# Editing a nanobody against protein-disulfide reductase

The target is protein-disulfide reductase from Adineta steineri.

Target sequence: MAGVAKLFDGHILNKSDEKIDLDDEEYEETIIGLYFTASWCGPCQEFTPKLAKFYEQYSEEKNFEIIYIGSDDDEESFDEYYEKMPWLRLDFQQRKKVEELKKKFDIDGSPTLL

Starting nanobody binder, numbered sequentially along its chain: EVQLQASGGGLVQAGGSLRLSCAASGRNAIPLVMAWFRQAPGKEREFVTAINLIDESTSYTDSVKGRFTISRDNAKNTVYLEMNSLKPEDTAVYYCATSLTLIIGRLEYESTYEYWGQGTQVTVSS

All structures and outcomes here are computed predictions rather than measurements, and real binding may differ.

## Round 1

Problem: The binder's Ile54, in CDR2, rests against the target's helical residues Phe47, Leu51 and Phe54. What does I54Y do?

Solution: Predicted affinity is lower, so the starting design remains the parent sequence, the one on which edits are made. The variant has no reliable placement on the target. Tyrosine may be too bulky or too polar for this hydrophobic patch.

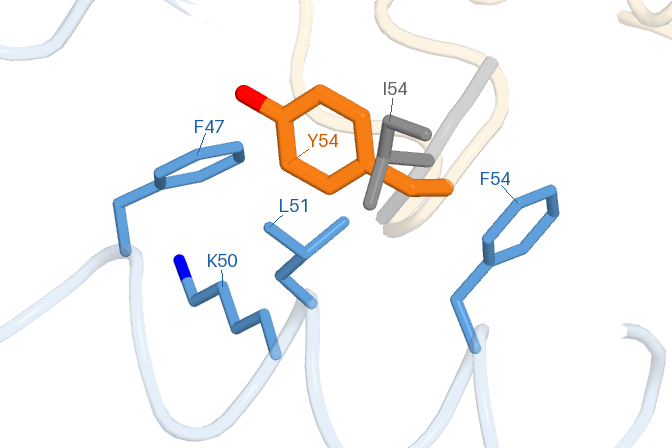
The I54Y edit is shown with the old side chain in gray, the new one in orange, and target Phe47, Lys50, Leu51 and Phe54 in blue. In every panel, a dashed line is a polar contact in that particular model; some don't hold up in repeat predictions, and the text doesn't count them.

## Round 2

Problem: Binder Ile54 covers that same patch, while in CDR3, Ile103 contacts target Thr112 and Arg106 forms a salt bridge with target Asp108. How does I54V+I103T+R106K fare?

Solution: Predicted affinity is about the same, and the parent sequence stays. Val54 keeps the hydrophobic contacts and Lys106 the salt bridge. Thr103 meets target Gly109 and hydrogen-bonds to Thr112, while binder Ile30 loses target Lys62. Preserving most of the chemistry probably explains the even result.

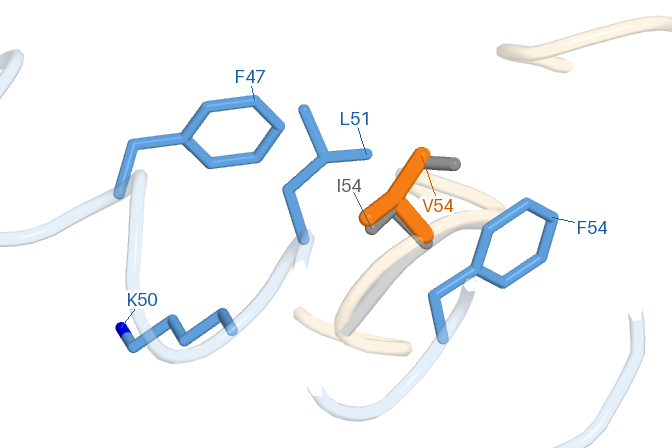
I54V is shown with target Phe47, Lys50, Leu51 and Phe54.

## Round 3

Problem: In CDR3, Leu100 grazes target Leu113 and Leu114, and Ile104 lies against target Phe47 and Pro111. What follows from L100T+I104P?

Solution: The pair is expected to enhance affinity, and this variant becomes the parent sequence. Thr100 keeps the same faint contacts, while Pro104 retains Pro111 but loses Phe47. The contacts do not explain the gain. Proline may stiffen the loop in a useful shape, though either edit could be responsible.

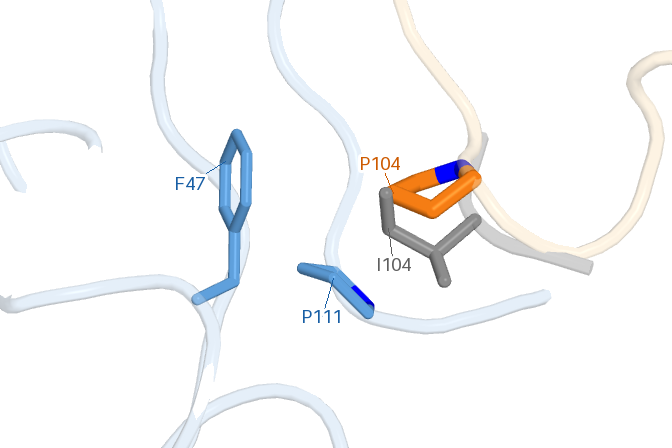
I104P appears beside target Phe47 and Pro111.

## Round 4

Problem: Ala29 in CDR1 brushes target Ile31, binder Ile54 sits on the hydrophobic patch, and binder Ile103 meets target Thr112. What is the effect of A29R+I54L+I103K?

Solution: Predicted affinity is far lower, and the edits are dropped. No dependable complex emerges. Long, positively charged side chains may suit these sites poorly, or leucine's different branching may spoil the fit at position 54. The causes cannot be separated.

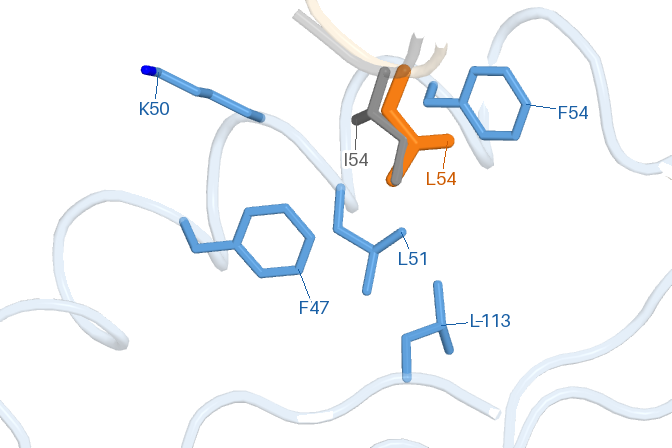
I54L is drawn with target Phe47, Lys50, Leu51, Phe54 and Leu113.

## Round 5

Problem: Leu32 in CDR1 leans on Leu113, part of a target strand. What happens with L32N?

Solution: This edit alone is expected to reduce affinity greatly, so the parent sequence stands. The binder's position becomes uncertain. Asparagine is close to leucine in size but polar, which suggests that Leu113 needs a nonpolar surface opposite it.

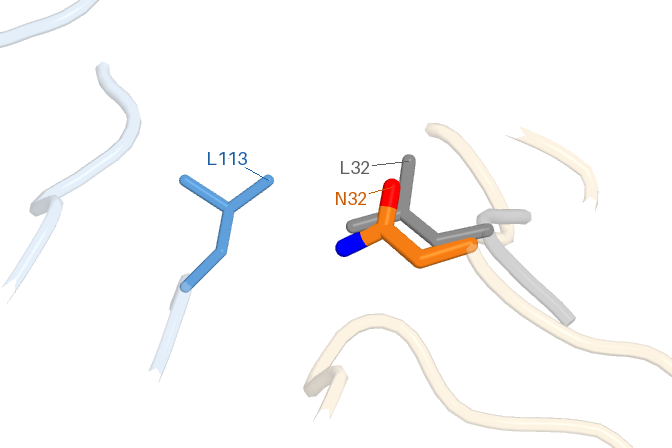
L32N is shown next to target Leu113.

## Round 6

Problem: Binder Ala29 lightly touches target Ile31, binder Ile103 contacts target Thr112, and Ser111 in CDR3 has no steady partner. How does A29L+I103T+S111E compare with the parent sequence?

Solution: It is inferior by the score and is set aside, with a binding geometry too uncertain to interpret. Because I103T was tolerated in round 2, the added bulk at position 29 or the charge at 111 seems the likelier cause.

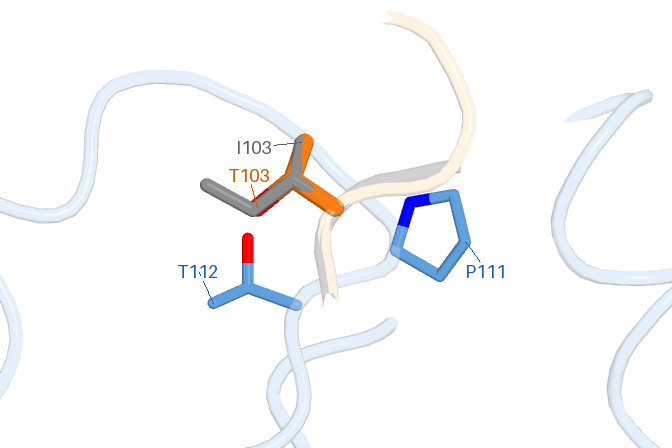
I103T appears with target Pro111 and Thr112.

## Round 7

Problem: In CDR3, Thr101 rests on target Leu114 and Ile103 on target Thr112, while the binder's own Thr112 makes no lasting contact. What comes of T101I+I103L+T112Y?

Solution: Expected affinity hardly moves, and the edits are not kept. Ile101 still meets Leu114, Leu103 only skims target Thr112, and Tyr112 finds no partner. Binder Pro104 trades target Pro111 for Gly109, and binder Asp55 loses its salt bridge to target Lys50. The extra nonpolar surface seems to add little useful packing.

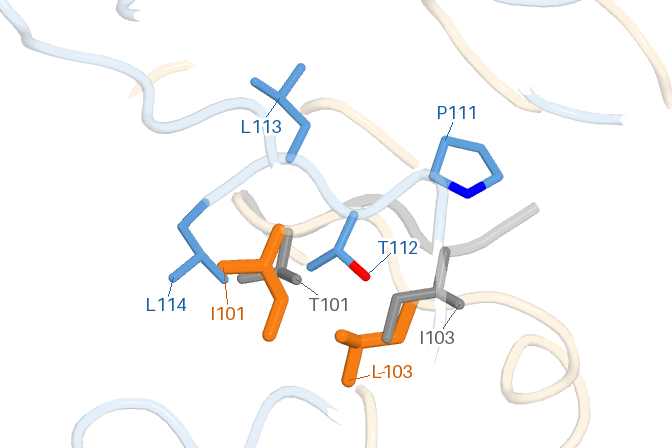
T101I and I103L are shown along target Pro111, Thr112, Leu113 and Leu114.

## Round 8

Problem: Binder Leu32 contacts target Leu113. Leu102 in CDR3 touches target Phe47 and hydrogen-bonds to Leu113, backbone to backbone, while binder Thr112 has no stable contact. What does L32Y+L102I+T112S do?

Solution: Predicted affinity is far higher, making this the new parent sequence. Tyr32 stays on Leu113, and Ile102 keeps the backbone bond while shifting its packing from Phe47 to Leu113. Ser112 remains unengaged. Elsewhere, binder Pro104 regains Phe47 and binder Arg106 adds a hydrogen bond to the backbone of target Asp108.

An aromatic ring and a strand-favoring, beta-branched isoleucine may enclose Leu113 more snugly, but no single edit can take the credit.

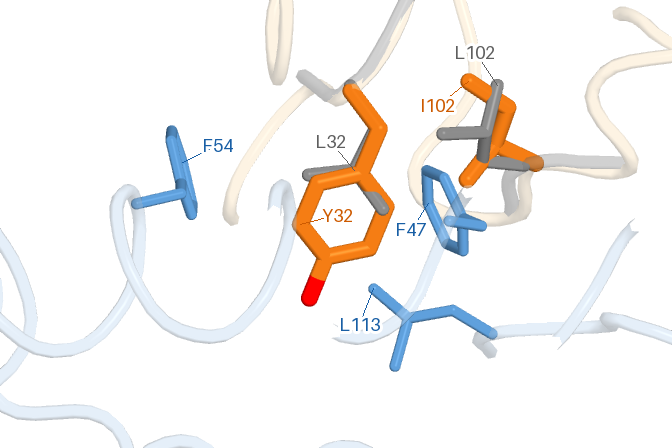
L102I and L32Y are drawn with target Phe47, Phe54 and Leu113.

## Round 9

Problem: Asp55 in CDR2 lies against target Lys50 and forms a salt bridge with it. Binder Arg106 holds target Asp108 by both side chain and backbone. What results from D55E+R106G?

Solution: A large drop in affinity is predicted, and the parent sequence is retained. The complex cannot be modelled with confidence. Glycine removes the side chain that paired with Asp108 and may loosen CDR3, while the longer glutamate could misplace its charge. Either or both may matter.

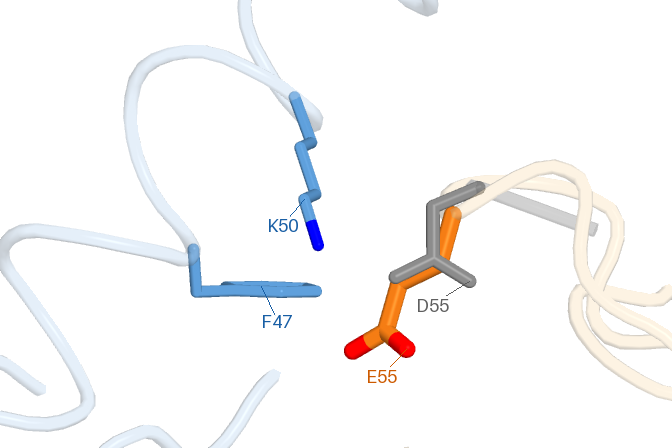
D55E is shown near target Phe47 and Lys50.

## Round 10

Problem: In CDR1, Asn28 skims target Glu29 and Ile31, and Ala29 also grazes Ile31. Binder Pro104 sits against target Phe47 and Pro111. How does N28H+A29V+P104V perform?

Solution: The combination is expected to reduce affinity and is discarded. His28 settles against Glu29 and Ile31 and hydrogen-bonds to the Glu29 backbone, while Val29 and Val104 keep the earlier contacts. Binder Arg106 loses its bond to the backbone of target Asp108. Losing proline's rigidity might outweigh the added contacts, though that edit is not isolated.

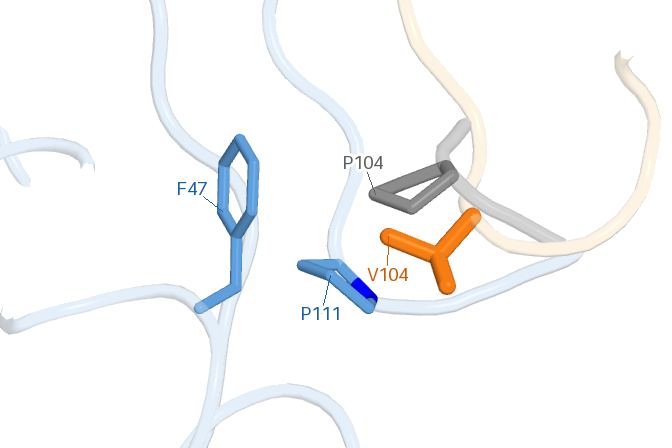
P104V appears beside target Phe47 and Pro111.

## Round 11

Problem: Binder Ile103 lies against Thr112 on the target strand. What does I103T do by itself?

Solution: Predicted affinity is essentially unchanged, and the parent sequence keeps isoleucine. Thr103 only brushes target Pro111 and Thr112, and binder Arg106 again loses its hydrogen bond to the target's Asp108 backbone. Neither that bond nor close packing at position 103 appears essential.

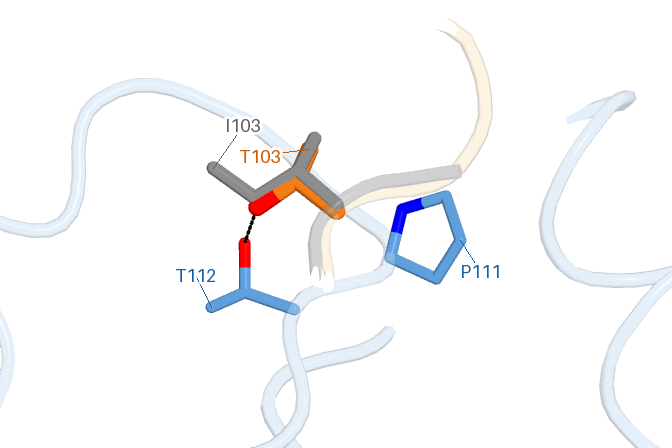
I103T is drawn next to target Pro111 and Thr112.

## Round 12

Problem: Binder Ala29 and Leu53 make glancing contact with target Ile31 and Phe54, respectively, and binder Pro104 meets target Phe47 and Pro111. What follows from A29S+L53P+P104L?

Solution: By the score, the variant is far inferior, and it is not carried forward. It adopts no trustworthy bound arrangement. Adding proline to CDR2 while removing it from CDR3 could distort both loops, but each edit's share is unknown.

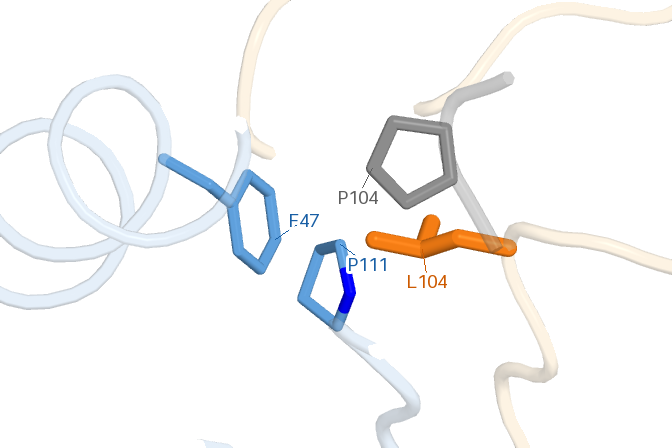
P104L is shown with target Phe47 and Pro111.

## Round 13

Problem: Binder Thr101 contacts target Leu114. What happens when T101V swaps its hydroxyl for a methyl group?

Solution: Predicted affinity is lower, so threonine stays. Val101 still meets Leu114, and binder Ile30 gains target Phe54, so the contacts do not account for the decline. The hydroxyl may help in some subtle way, although isoleucine also lacks it and was tolerated alongside other edits in round 7.

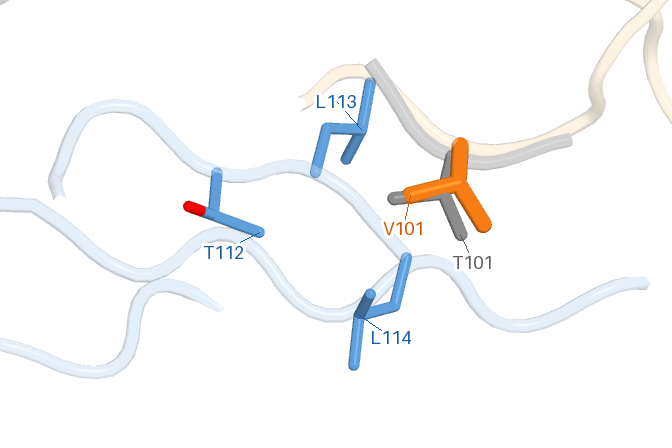
T101V appears along target Thr112, Leu113 and Leu114.

## Round 14

Problem: The ring of binder Pro104 rests against target Phe47 and Pro111. What is the effect of P104D?

Solution: It is expected to reduce affinity sharply, and the parent sequence holds. Asp104 makes a backbone-to-backbone hydrogen bond with Pro111 but gives up the packing. Binder Ile102 and Ile103 lose their packing against target Leu113 and Thr112, respectively, and binder Arg106 loses its bond to the target's Asp108 backbone. A charge at this nonpolar spot probably unsettles the neighboring stretch of CDR3.

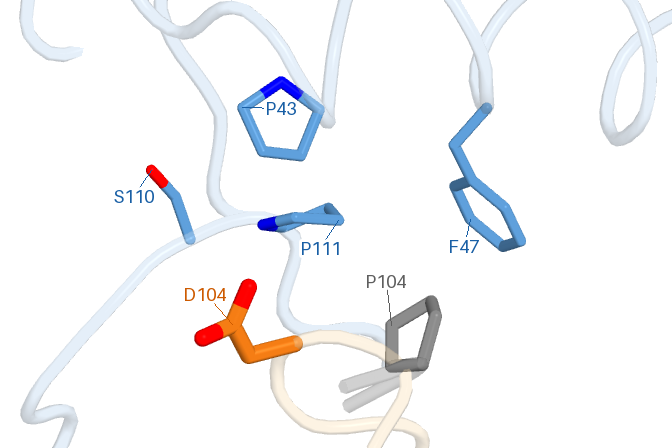
P104D is drawn with target Pro43, Phe47, Ser110 and Pro111.

## Round 15

Problem: Binder Asn28 grazes target Glu29 and Ile31, binder Asp55 pairs with target Lys50, and binder Ile102 engages target Leu113 through packing and a backbone bond. How does N28V+D55S+I102F fare?

Solution: Predicted affinity is much lower, and none of the edits is kept. No convincing placement is found. Phenylalanine may crowd the target strand, and serine cannot form the salt bridge, but neither explanation is tested alone.

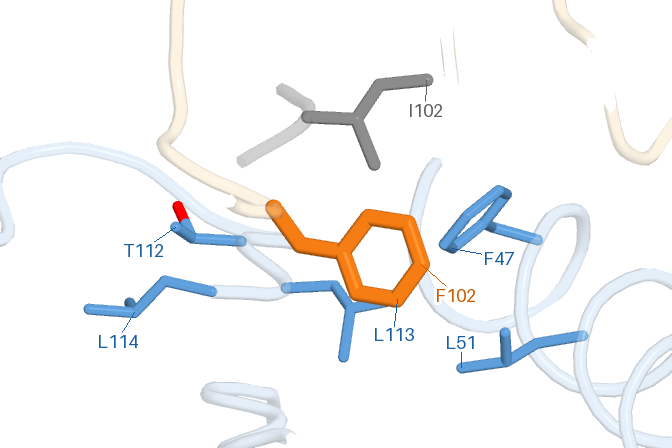
I102F, laid onto the earlier design's pose, is shown with target Phe47, Leu51, Thr112, Leu113 and Leu114.

## Round 16

Problem: The binder's Glu114, in CDR3, has no steady contact with the target. What does E114A do?

Solution: The variant is superior by the score and becomes the parent sequence. Ala114 has no partner either, but other contacts shift. Binder Ile30 gains target Phe54, binder Ile102 gains target Phe47, and binder Ile103 moves from target Thr112 to Leu114. Binder Asp55 loses its salt bridge to target Lys50, and binder Pro104 leaves Phe47.

The benefit is presumably indirect, perhaps from a change in loop shape or from less repulsion by a target rich in acidic residues.

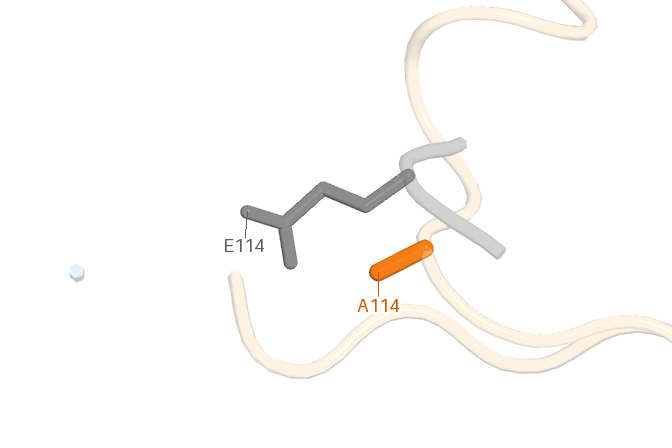
E114A is shown with no target residue close enough to draw.

## Round 17

Problem: Binder Asn28 now makes only slight contact with target Ile31. What comes of N28G?

Solution: Predicted affinity is higher, and the edit is kept. Gly28 still just brushes Ile31, and binder Pro104 loses a contact with target Gly109, neither of which explains the gain. Glycine may let CDR1 adopt a less strained backbone shape.

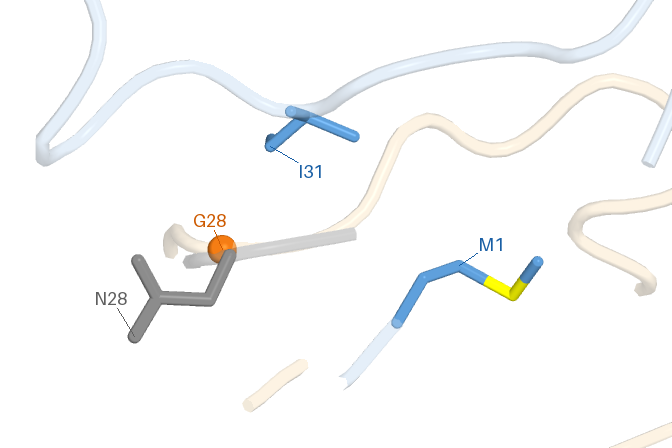
N28G appears with target Met1 and Ile31.

## What does this target want from a binder?

The best design overall carries N28G+L32Y+L100T+L102I+I104P+T112S+E114A. Its predicted affinity is far higher than that of the starting design, and its interface is modelled with confidence.

Final sequence: EVQLQASGGGLVQAGGSLRLSCAASGRGAIPYVMAWFRQAPGKEREFVTAINLIDESTSYTDSVKGRFTISRDNAKNTVYLEMNSLKPEDTAVYYCATSTTIIPGRLEYESSYAYWGQGTQVTVSS

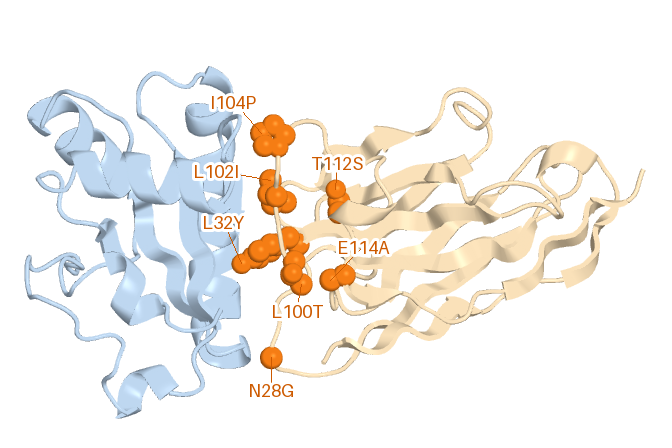
The whole final complex is shown with the target in pale blue, the binder in pale orange, and the side chains that differ from the start as orange spheres.

The predictions favor a largely nonpolar binder surface covering the target's helical Phe47, Leu51 and Phe54 and its strand residues Leu113 and Leu114. At the center, binder Ile102 bonds to the Leu113 backbone and contacts both Leu113 and Phe47, while binder Tyr32 spans Leu113 and Phe54. A branched aliphatic residue at 102 and a large, mostly nonpolar one at 32 belong to the best combination tried. Binder position 54 appears to suit a compact hydrophobic residue, such as isoleucine, on the helical patch.

Around this core, the favored binder has Pro104 against target Ser110 and Pro111, and Thr101 and the more tolerant Ile103 against target Leu114. Binder Ile30 covers target Ile31, Phe54, Lys62 and Phe64, and framework Lys76 meets target Tyr58, though neither position was varied. Binder Asp55 and Arg106 are prudent to keep, since D55E+R106G fares badly, but their salt bridges are absent from the final interface. At the margins, the predictions prefer the small Gly28 and Ala114.

The predictions disfavor a small polar residue at binder position 32, tyrosine at 54, valine at 101 and a negative charge at 104. Every variant that replaces Pro104 has lower predicted affinity, even when it gains a hydrogen bond.